Target, UPF0352 protein VF_1649 from Aliivibrio fischeri: MAITSKYSNKQIEQMLTEMVDVLDKHRAPADLSLMLVGNIATNVLNQEVPAEQRQIIAEKFAQALLSSLDKPKTH

Starting antibody Fv (chains numbered sequentially; heavy marked H:, light L:, target unprefixed): VH: EVQLVESGAEVKKPGSSVKVSCKASGDSLNFGDVSWVRQAPGQGLEWMGGIFPLLGTTNYAQKFQGRVTITADESTSTAYMELSSLRSEDTAVYYCARDELYKTGSRIYYLENAVWGQGTTVTVSS VL: QSALTQPASVSGSLGQSVTISCTGSSSDVGGYDSVSWYQQHPGKAPNLMIYDTKRLSGVSNRFSGSKSGNTASLTISGLQAEDEADYYCSSEAESSPEVFGGGTKLTVL

Modelled complex:
């Protein structure tokens, strides 16, 4: 369940689609898209995570991002 | 391909505890919830609880409140489920499962329990 | 504990169609887009097949999900021997973040 069922799957799908639609509408290339998403993530961490926990939570976020990437083919 | 690899089978005495691990092969426990689901012999699937690993947020089925503890270790990409005060009726296969996001074209879908571990058999016998 | 009711078993002959029902209260099934279906072969972990009435990529088009009122349905057409398995529905419920139906054993005759 989405974040231990605090949010419905439909809610998550809708919000993610709307966020991606903004990038698609403006045909944002990779550099602009990553700059925008990176700044949003940083702002959420600075506003919503207590200062003492920011480094630890940011490291977990970075690890989750790295592990979510498709791996290069080894051919 | 993502795989969830669970720890090996366990034989336990009544009143003891068991802790099952669930490691994401080549992946972190990242942005999706991890659930624990058990299946007694010849019985159906029973949701025990789940965790959002990034923040450690948990939710437990009422039946298991007070006996189950679910944790995650981001440094090892591993989730854990600990069940205490074991009884013979706790004999079951214990699965972990992970939610995933799936993008196809312009749409994003939330897949509940998209990837499953192989299951850990826990036998509680006197 | 199951707030979702499934028949204990269904059967069908090769090439026929079967439908497996999953019935709950309006709060459990009231947005069919939240009902998932899993296939489980003996000795194996469950496998997600249908999410939110849609087929997962790579699942045969012989499988389809639908809804009517408080009942979600899994229909399997053109039955094949490998379809013989246990099938579970799941949904969010008011009392629990996730509940599974009791499961349905499909026998292919």
């Amino acid at each position: 369940m989405a974040i231990t069922s605090k949010y419905s799957n439909k809610q998550i799908e809708q919000m993610l689609t709307e966020m991606v639609d903004v990038l698609d509408k403006h045909r944002a290339p990779a550099d602009l898209s990553l700059m925008l998403v990176g700044n949003i993530a940083t702002n959420v961490l600075n506003q919503e995570v207590p200062a003492e926990q920011r480094q630890i939570i940011a490291e977990k976020f970075a690890q989750a991002l790295l592990s979510s990437l498709d791996k290069p083919k080894t051919h | 391909e993502v795989q969830l690899v669970e720890s090996g089978a366990e034989v336990k005495k009544p009143g003891s505890s068991v802790k099952v691990s669930c490691k994401a092969s080549g992946d972190s426990l990242n942005f999706g919830d991890v659930s624990w689901v058990r299946q007694a012999p010849g019985q159906g699937l029973e949701w025990m609880g789940g965790i959002f690993p990034l923040l450690g947020t948990t939710n437990y089925a009422q039946k298991f409140q007070g006996r189950v503890t679910i944790t995650a270790d981001e440094s090892t990409s591993t989730a854990y489920m600990e069940l205490s005060s074991l009884r013979s009726e706790d004999t079951a296969v214990y699965y972990c499962a992970r939610d995933e996001l799936y993008k196809t074209g312009s749409r994003i879908y939330y897949l509940e329990n998209a990837v499953w571990g192989q299951g850990t058999t826990v036998t509680v016998s006197s | 504990q199951s707030a979702l009711t499934q028949p204990a078993s269904v059967s069908g002959s090769l090439g026929q169609s079967v439908t497996i029902s999953c019935t709950g209260s309006s709060s459990d099934v009231g947005g069919y887009d939240s009902v998932s279906w899993y296939q489980q072969h003996p000795g194996k972990a469950p496998n997600l097949m249908i999410y939110d009435t849609k087929r997962l990529s790579g699942v045969s088009n012989r499988f389809s999900g639908s809804k009517s009122g408080n009942t979600a349905s899994l229909t399997i057409s053109g039955l094949q021997a490998e379809d013989e398995a246990d099938y579970y529905c799941s949904s969010e419920a008011e009392s629990s973040p996730e509940v599974f139906g009791g499961g349905t054993k499909l026998t292919v005759l």

All structures and outcomes below were computed rather than measured, and remain unverified predictions.

## Variant 1

H:S28G/H:K103R/H:I108V changed a CDR-H1 serine hydrogen-bonded to S67 and, in CDR-H3, a lysine grazing V20 and an isoleucine against L16 and V20. The edits were expected to improve binding and became the baseline. H:R103 lay against V20 and formed a salt bridge with D24, while H:V108 kept L16 and gained a backbone hydrogen bond to T17. H:G28 only brushed S67. Arginine's longer reach may have contributed, although no edit was tested alone.

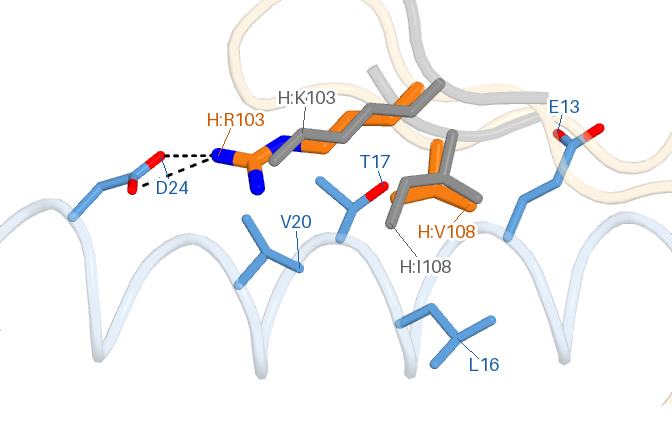
H:I108V and H:K103R near L16, T17, V20 and D24, with old side chains gray, new ones orange and target residues blue. Dashes in these pictures mark polar contacts in a single prediction; the text counts only contacts that most of the models share.

## Variant 2

H:L54F/H:Y110K/L:P97L altered a CDR-H2 leucine on K60 and F61, a CDR-H3 tyrosine spanning M1, A2, N9, I12 and E13, and a CDR-L3 proline on M1 and S5. The binder's predicted hold was far weaker. No reliable pose emerged; losing the broad tyrosine ring was one plausible cause.

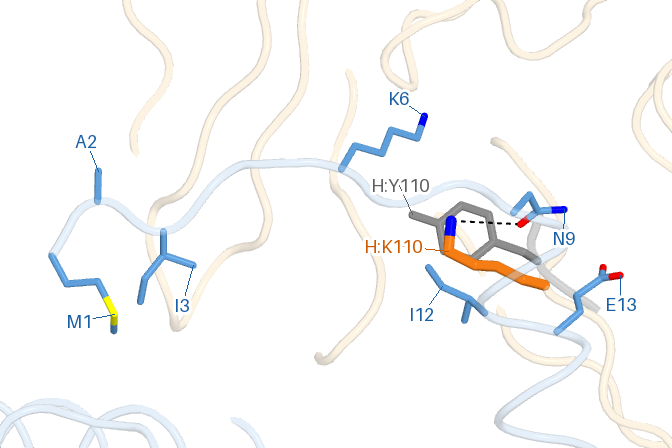
H:Y110K with M1, A2, N9, I12 and E13.

## Variant 3

H:G26W/H:L54D/H:S106Q replaced that leucine, a CDR-H1 glycine grazing K71 and a CDR-H3 serine skirting T17, D21 and D24. For this binder, the combination greatly hindered modelled binding. The pose was uncertain, but a carboxylate would probably suit the nonpolar F61 ring poorly.

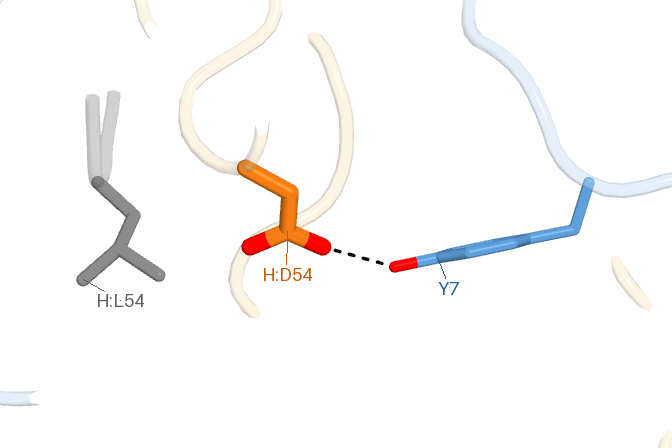
H:L54D with Y7, the old binder overlaid on the new pose.

## Variant 4

H:G28T/H:F31L/H:I51T shrank the CDR-H1 phenylalanine resting on F61, A64 and L65, and changed marginal contacts with S67 (H:G28) and T4 (H:I51). Predicted binding strength fell far below the baseline. The complex was poorly defined, perhaps because leucine covered less of this hydrophobic patch.

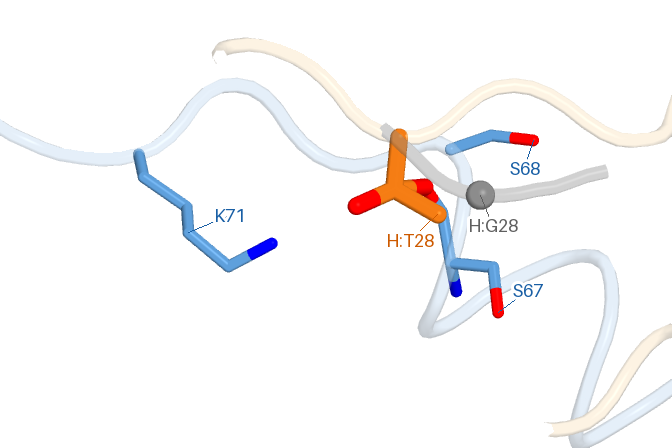
H:G28T with S67, S68 and K71.

## Variant 5

H:D33S/H:L54E/H:E112F replaced the CDR-H1 aspartate hydrogen-bonded to the I3 and T4 backbone, the leucine on K60 and F61, and the CDR-H3 glutamate bonded to M1 and N9. The edits were expected to weaken binding severely. No dependable pose resulted, possibly because polar and hydrophobic anchors were disturbed together.

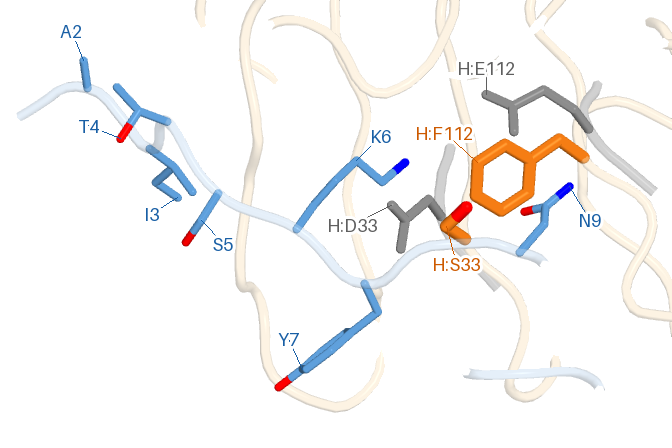
H:D33S and H:E112F with A2, I3, T4 and N9.

## Variant 6

H:L29D/H:R103Y/L:D52W changed a CDR-H1 leucine near A64 and S67, the arginine paired with D24 and a CDR-L2 aspartate paired with K10. The computed hold on the target was much weaker. New contacts could not be assigned, but neither aromatic replacement could preserve a salt bridge.

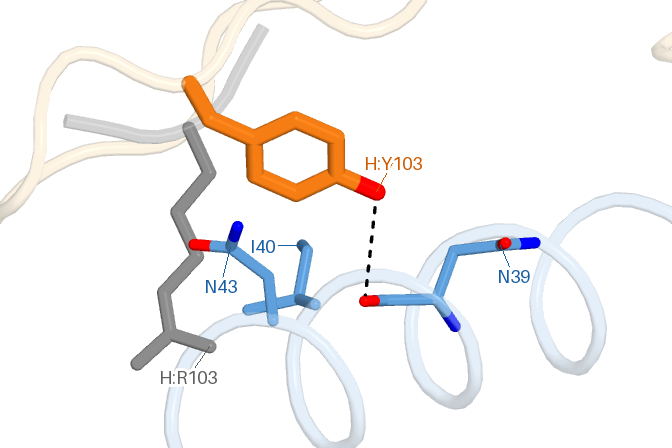
H:R103Y with N39, I40 and N43, the old binder overlaid on the new pose.

## Variant 7

H:N30Y/H:F31Q/H:Y109K exchanged the phenylalanine on F61, A64 and L65, its neighbour near S68 and a CDR-H3 tyrosine grazing E13. The set hindered predicted binding. H:Q31 kept A64 and hydrogen-bonded to S67 but lost F61 and L65, while the other two stayed peripheral. A polar contact apparently did not make up for hydrophobic burial.

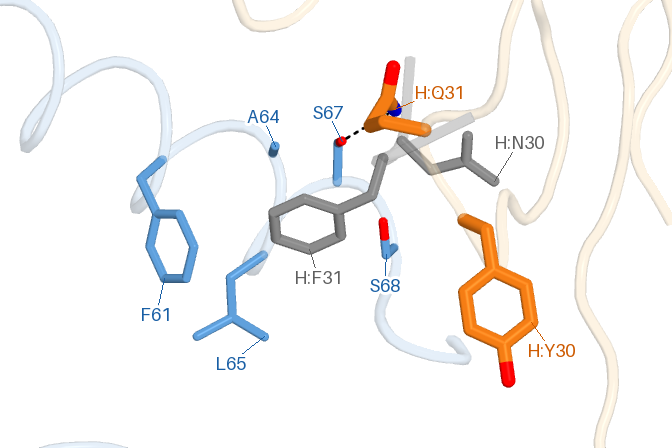
H:F31Q and H:N30Y with F61, A64, L65, S67 and S68.

## Variant 8

H:G50H/H:L54V/H:V108N altered a CDR-H2 glycine near T4, the leucine on K60 and F61, and the valine on L16. Modelled binding seemed far weaker than for the baseline. Without a trustworthy pose, crowding near T4 and reduced nonpolar packing remained only possible explanations.

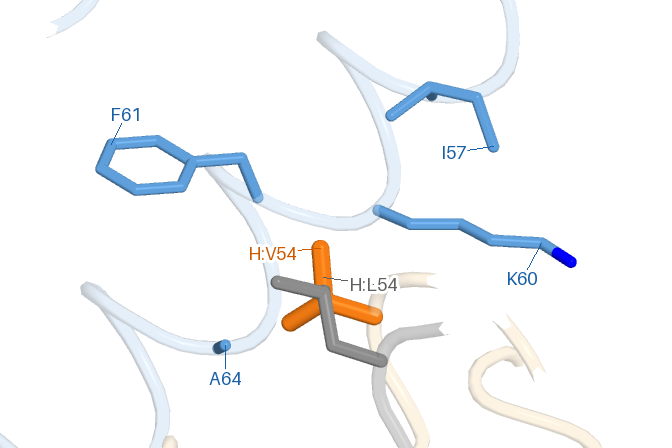
H:L54V with I57, K60, F61 and A64.

## Variant 9

H:D33I/H:L101I/H:E112S replaced the aspartate on A2, I3 and T4, a CDR-H3 leucine on L16, and the glutamate on M1 and N9. Binding was expected to stay about the same, and the baseline was retained. H:I33 met S5, H:I101 kept L16 and H:S112 kept only N9. New contacts from H:L55 and H:T57 to I3 may have offset the lost hydrogen bonds.

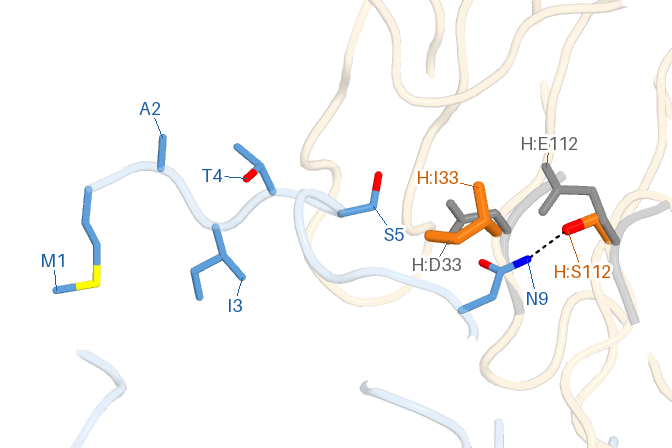
H:D33I and H:E112S with M1 through S5 and N9.

## Variant 10

H:D33E/H:V108I/H:E112S lengthened the aspartate bonded to I3 and T4, restored isoleucine on L16 and shortened the glutamate on M1 and N9. The binder's predicted hold was weaker. The pose shifted, with H:E33 forming a salt bridge to K6 and H:I108 regaining V20. H:F52 lost I3 and H:N59 lost T4, suggesting that the longer acid fitted the target's N-terminal segment poorly.

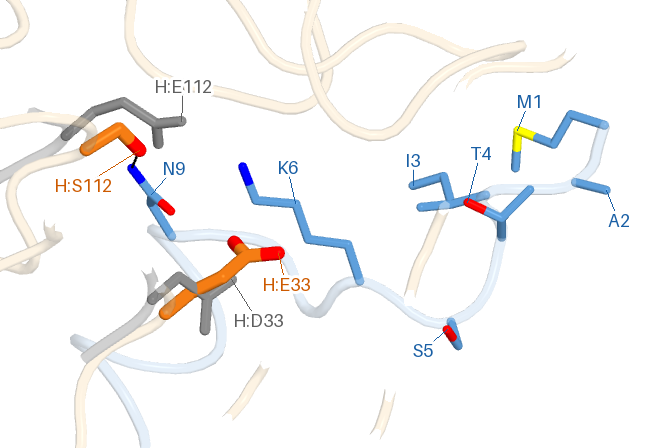
H:D33E and H:E112S with M1 through K6 and N9.

## Variant 11

H:F31I/H:D33I/H:E112S changed the phenylalanine on F61, A64 and L65 and both acids bonded to the N-terminal segment. Together they hindered computed binding. The pose was unresolved, but variant 9 had tolerated the latter two edits, pointing tentatively to loss of the aromatic ring.

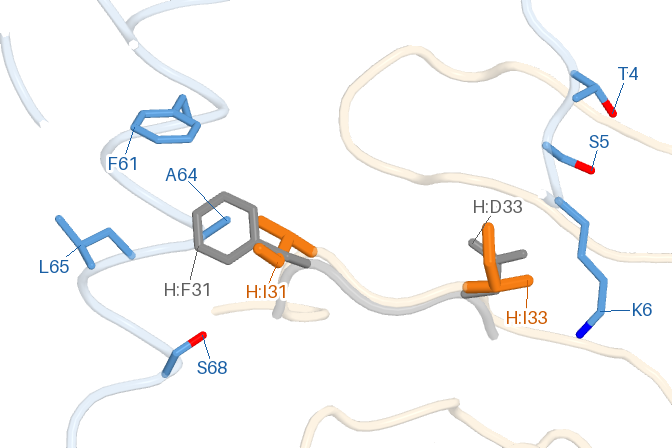
H:D33I and H:F31I with T4, S5, F61, A64 and L65.

## Variant 12

H:D33I/H:G56D/L:G31K replaced the aspartate on A2, I3 and T4 and two glycines, in CDR-H2 and CDR-L1, that lacked stable contacts. Predicted binding strength was below the baseline. H:I33 met K6, H:D56 paired with K60 and L:K31 stayed free. Lost contacts from H:F52 to I3 and from H:N59 to T4 and S5 may have outweighed the new salt bridge.

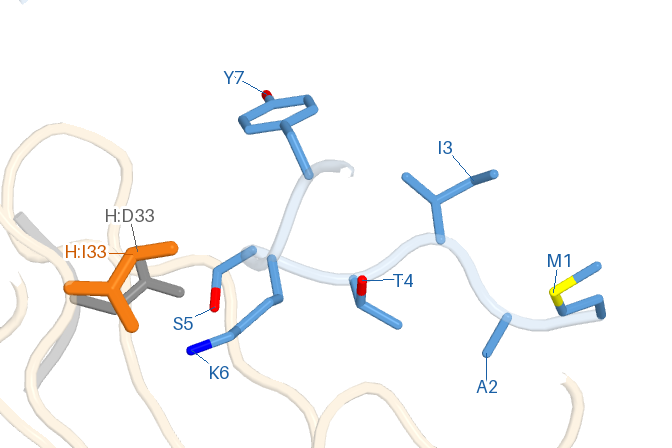
H:D33I with M1 through Y7.

## Variant 13

H:N30G/H:G56D/H:E112S changed an asparagine brushing A64, S67 and S68, the free CDR-H2 glycine and the glutamate on M1 and N9. The edits were expected to improve binding and were carried forward. H:D56 formed a salt bridge with K60, H:S112 kept the N9 hydrogen bond and H:G30 remained marginal. The added charge pair plausibly helped with H:D33 still in place, although its effect was not isolated.

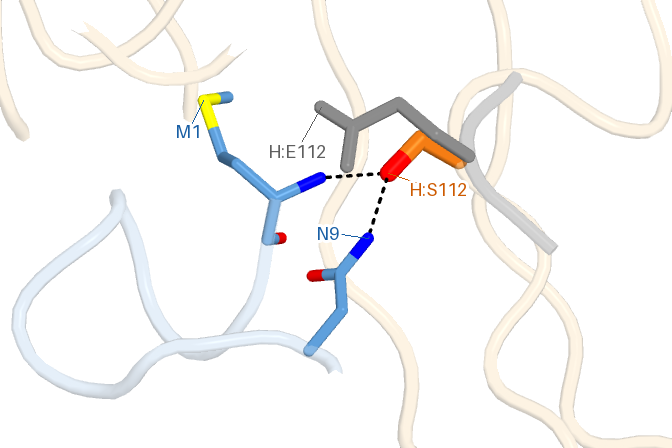
H:E112S with M1 and N9.

## Variant 14

H:D33T/H:L54I/L:P97N altered the aspartate bonded to I3 and T4, the leucine on K60 and F61, and the proline on S5. The modelled hold was weaker than the new baseline's. In a shifted pose, H:T33 bonded to the S5 backbone, H:I54 traded K60 for A64 and L:N97 had no lasting contact. The N-terminal segment may have been seated less favorably.

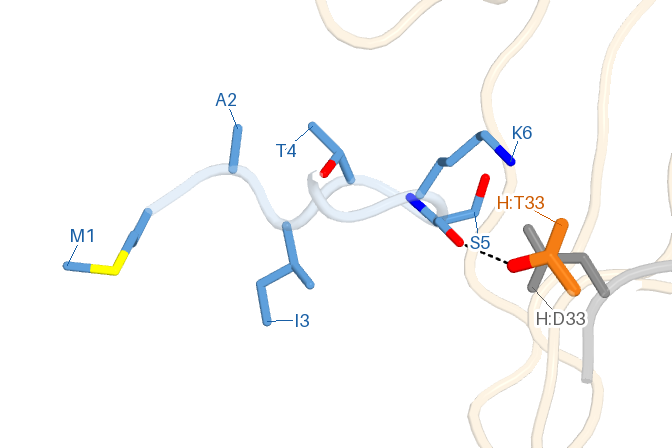
H:D33T with M1 through K6.

## Variant 15

H:G28T/H:D33L/L:E92Y replaced the glycine near S67, the same aspartate and a CDR-L3 glutamate against S8. The combination strongly hindered predicted binding. No pose was credible enough to explain this, though two bulkier residues may have crowded the N-terminal segment.

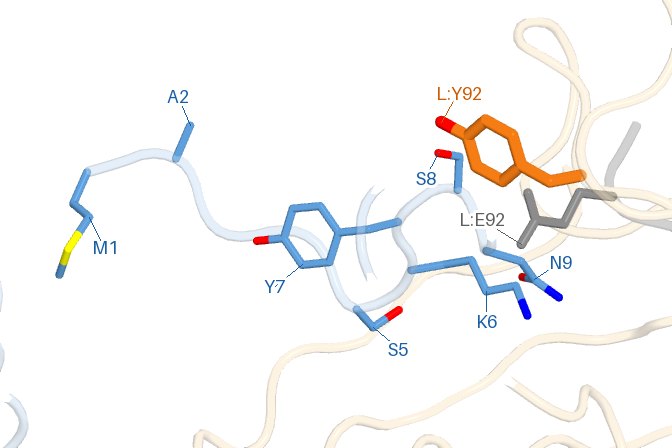
L:E92Y with M1, S5, S8 and N9.

## Variant 16

H:G26T/H:F52N/H:N59S changed the glycine near K71 and, in CDR-H2, a phenylalanine on I3 and an asparagine bonded to T4. Computed binding seemed level with the baseline, which was kept. H:N52 still met I3, whereas H:T26 and H:S59 made only slight contact. New contacts from H:T57 to M1 may have compensated.

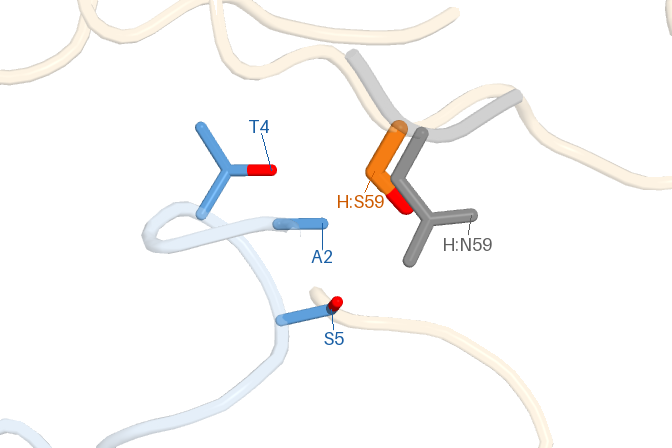
H:N59S with A2, T4 and S5.

## Variant 17

H:G32L/H:R107K/L:E98W replaced a CDR-H1 glycine without stable contacts, a CDR-H3 arginine grazing T17 and a CDR-L3 glutamate brushing M1 and S5. The edits were expected to improve binding and entered the baseline. L:W98 rested against M1, H:L32 stayed free and H:K107 remained marginal. Elsewhere, H:T57 gained I3 and framework H:E74 gained A64. An indole suits methionine's nonpolar side chain, but indirect effects of the other edits could not be excluded.

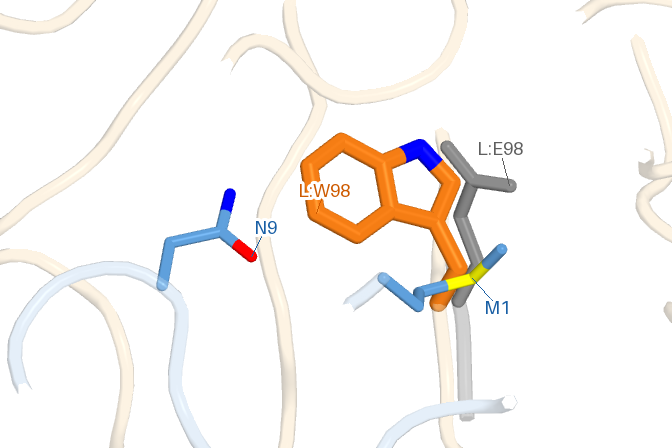
L:E98W with M1 and N9.

## Variant 18

H:D33T/H:R103K/L:P97N changed the aspartate contacting M1 through T4, the arginine on V20 and D24, and the proline on S5. The binder's predicted hold was weaker. H:T33 bonded to the M1 and I3 backbone, but H:K103 lost D24 and L:N97 only grazed M1 and S5. The missing salt bridge and lost T4 contacts probably contributed.

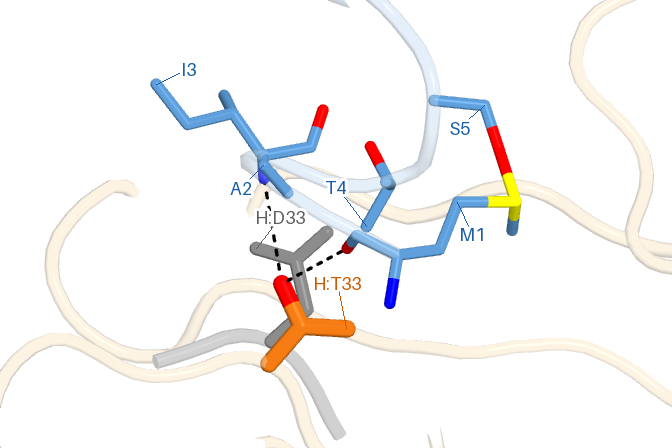
H:D33T with M1 through S5.

## Final design

Variant 17 was the best overall and also carried the edits of variants 1 and 13. Its predicted binding was far better than the starting design's, with moderate confidence in the interface.

Final sequence: VH: EVQLVESGAEVKKPGSSVKVSCKASGDGLGFLDVSWVRQAPGQGLEWMGGIFPLLDTTNYAQKFQGRVTITADESTSTAYMELSSLRSEDTAVYYCARDELYRTGSKVYYLSNAVWGQGTTVTVSS VL: QSALTQPASVSGSLGQSVTISCTGSSSDVGGYDSVSWYQQHPGKAPNLMIYDTKRLSGVSNRFSGSKSGNTASLTISGLQAEDEADYYCSSEAESSPWVFGGGTKLTVL

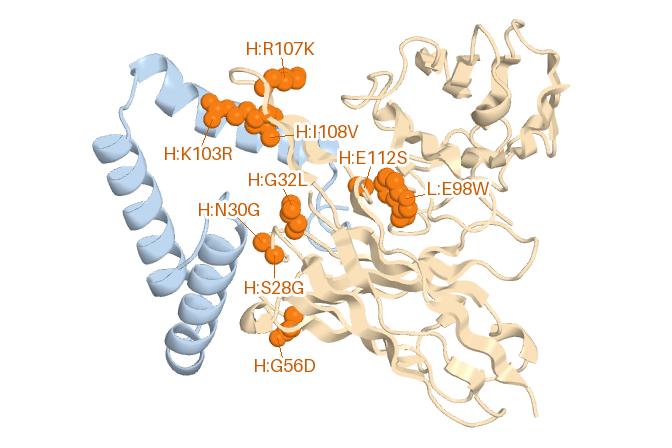
The final complex, with the target pale blue, the binder pale orange and side chains that differ from the start as orange spheres.

## What the predictions favored

At the target's N-terminal segment, the predictions favored a short backbone-bonding acid at H:D33, flanked by the aromatic H:Y110 and L:W98, with the small polar H:S112 sufficient for N9. On the helices, they favored hydrophobic packing: aromatic H:F31 on F61, A64 and L65, H:L54 on K60 and F61, and aliphatic H:L101 and H:V108 on L16. Complementary charges bordered these patches, pairing H:R103 with D24, H:D56 with K60 and L:D52 with K10.

The predictions argued against replacing H:F31, H:L54, H:R103, H:Y110 or L:P97, since every variant that did so lost ground. Replacing H:D33 was neutral at best, whereas H:F52 and H:N59 tolerated smaller polar residues. Because edits always came in groups, these single-position preferences remained inferences.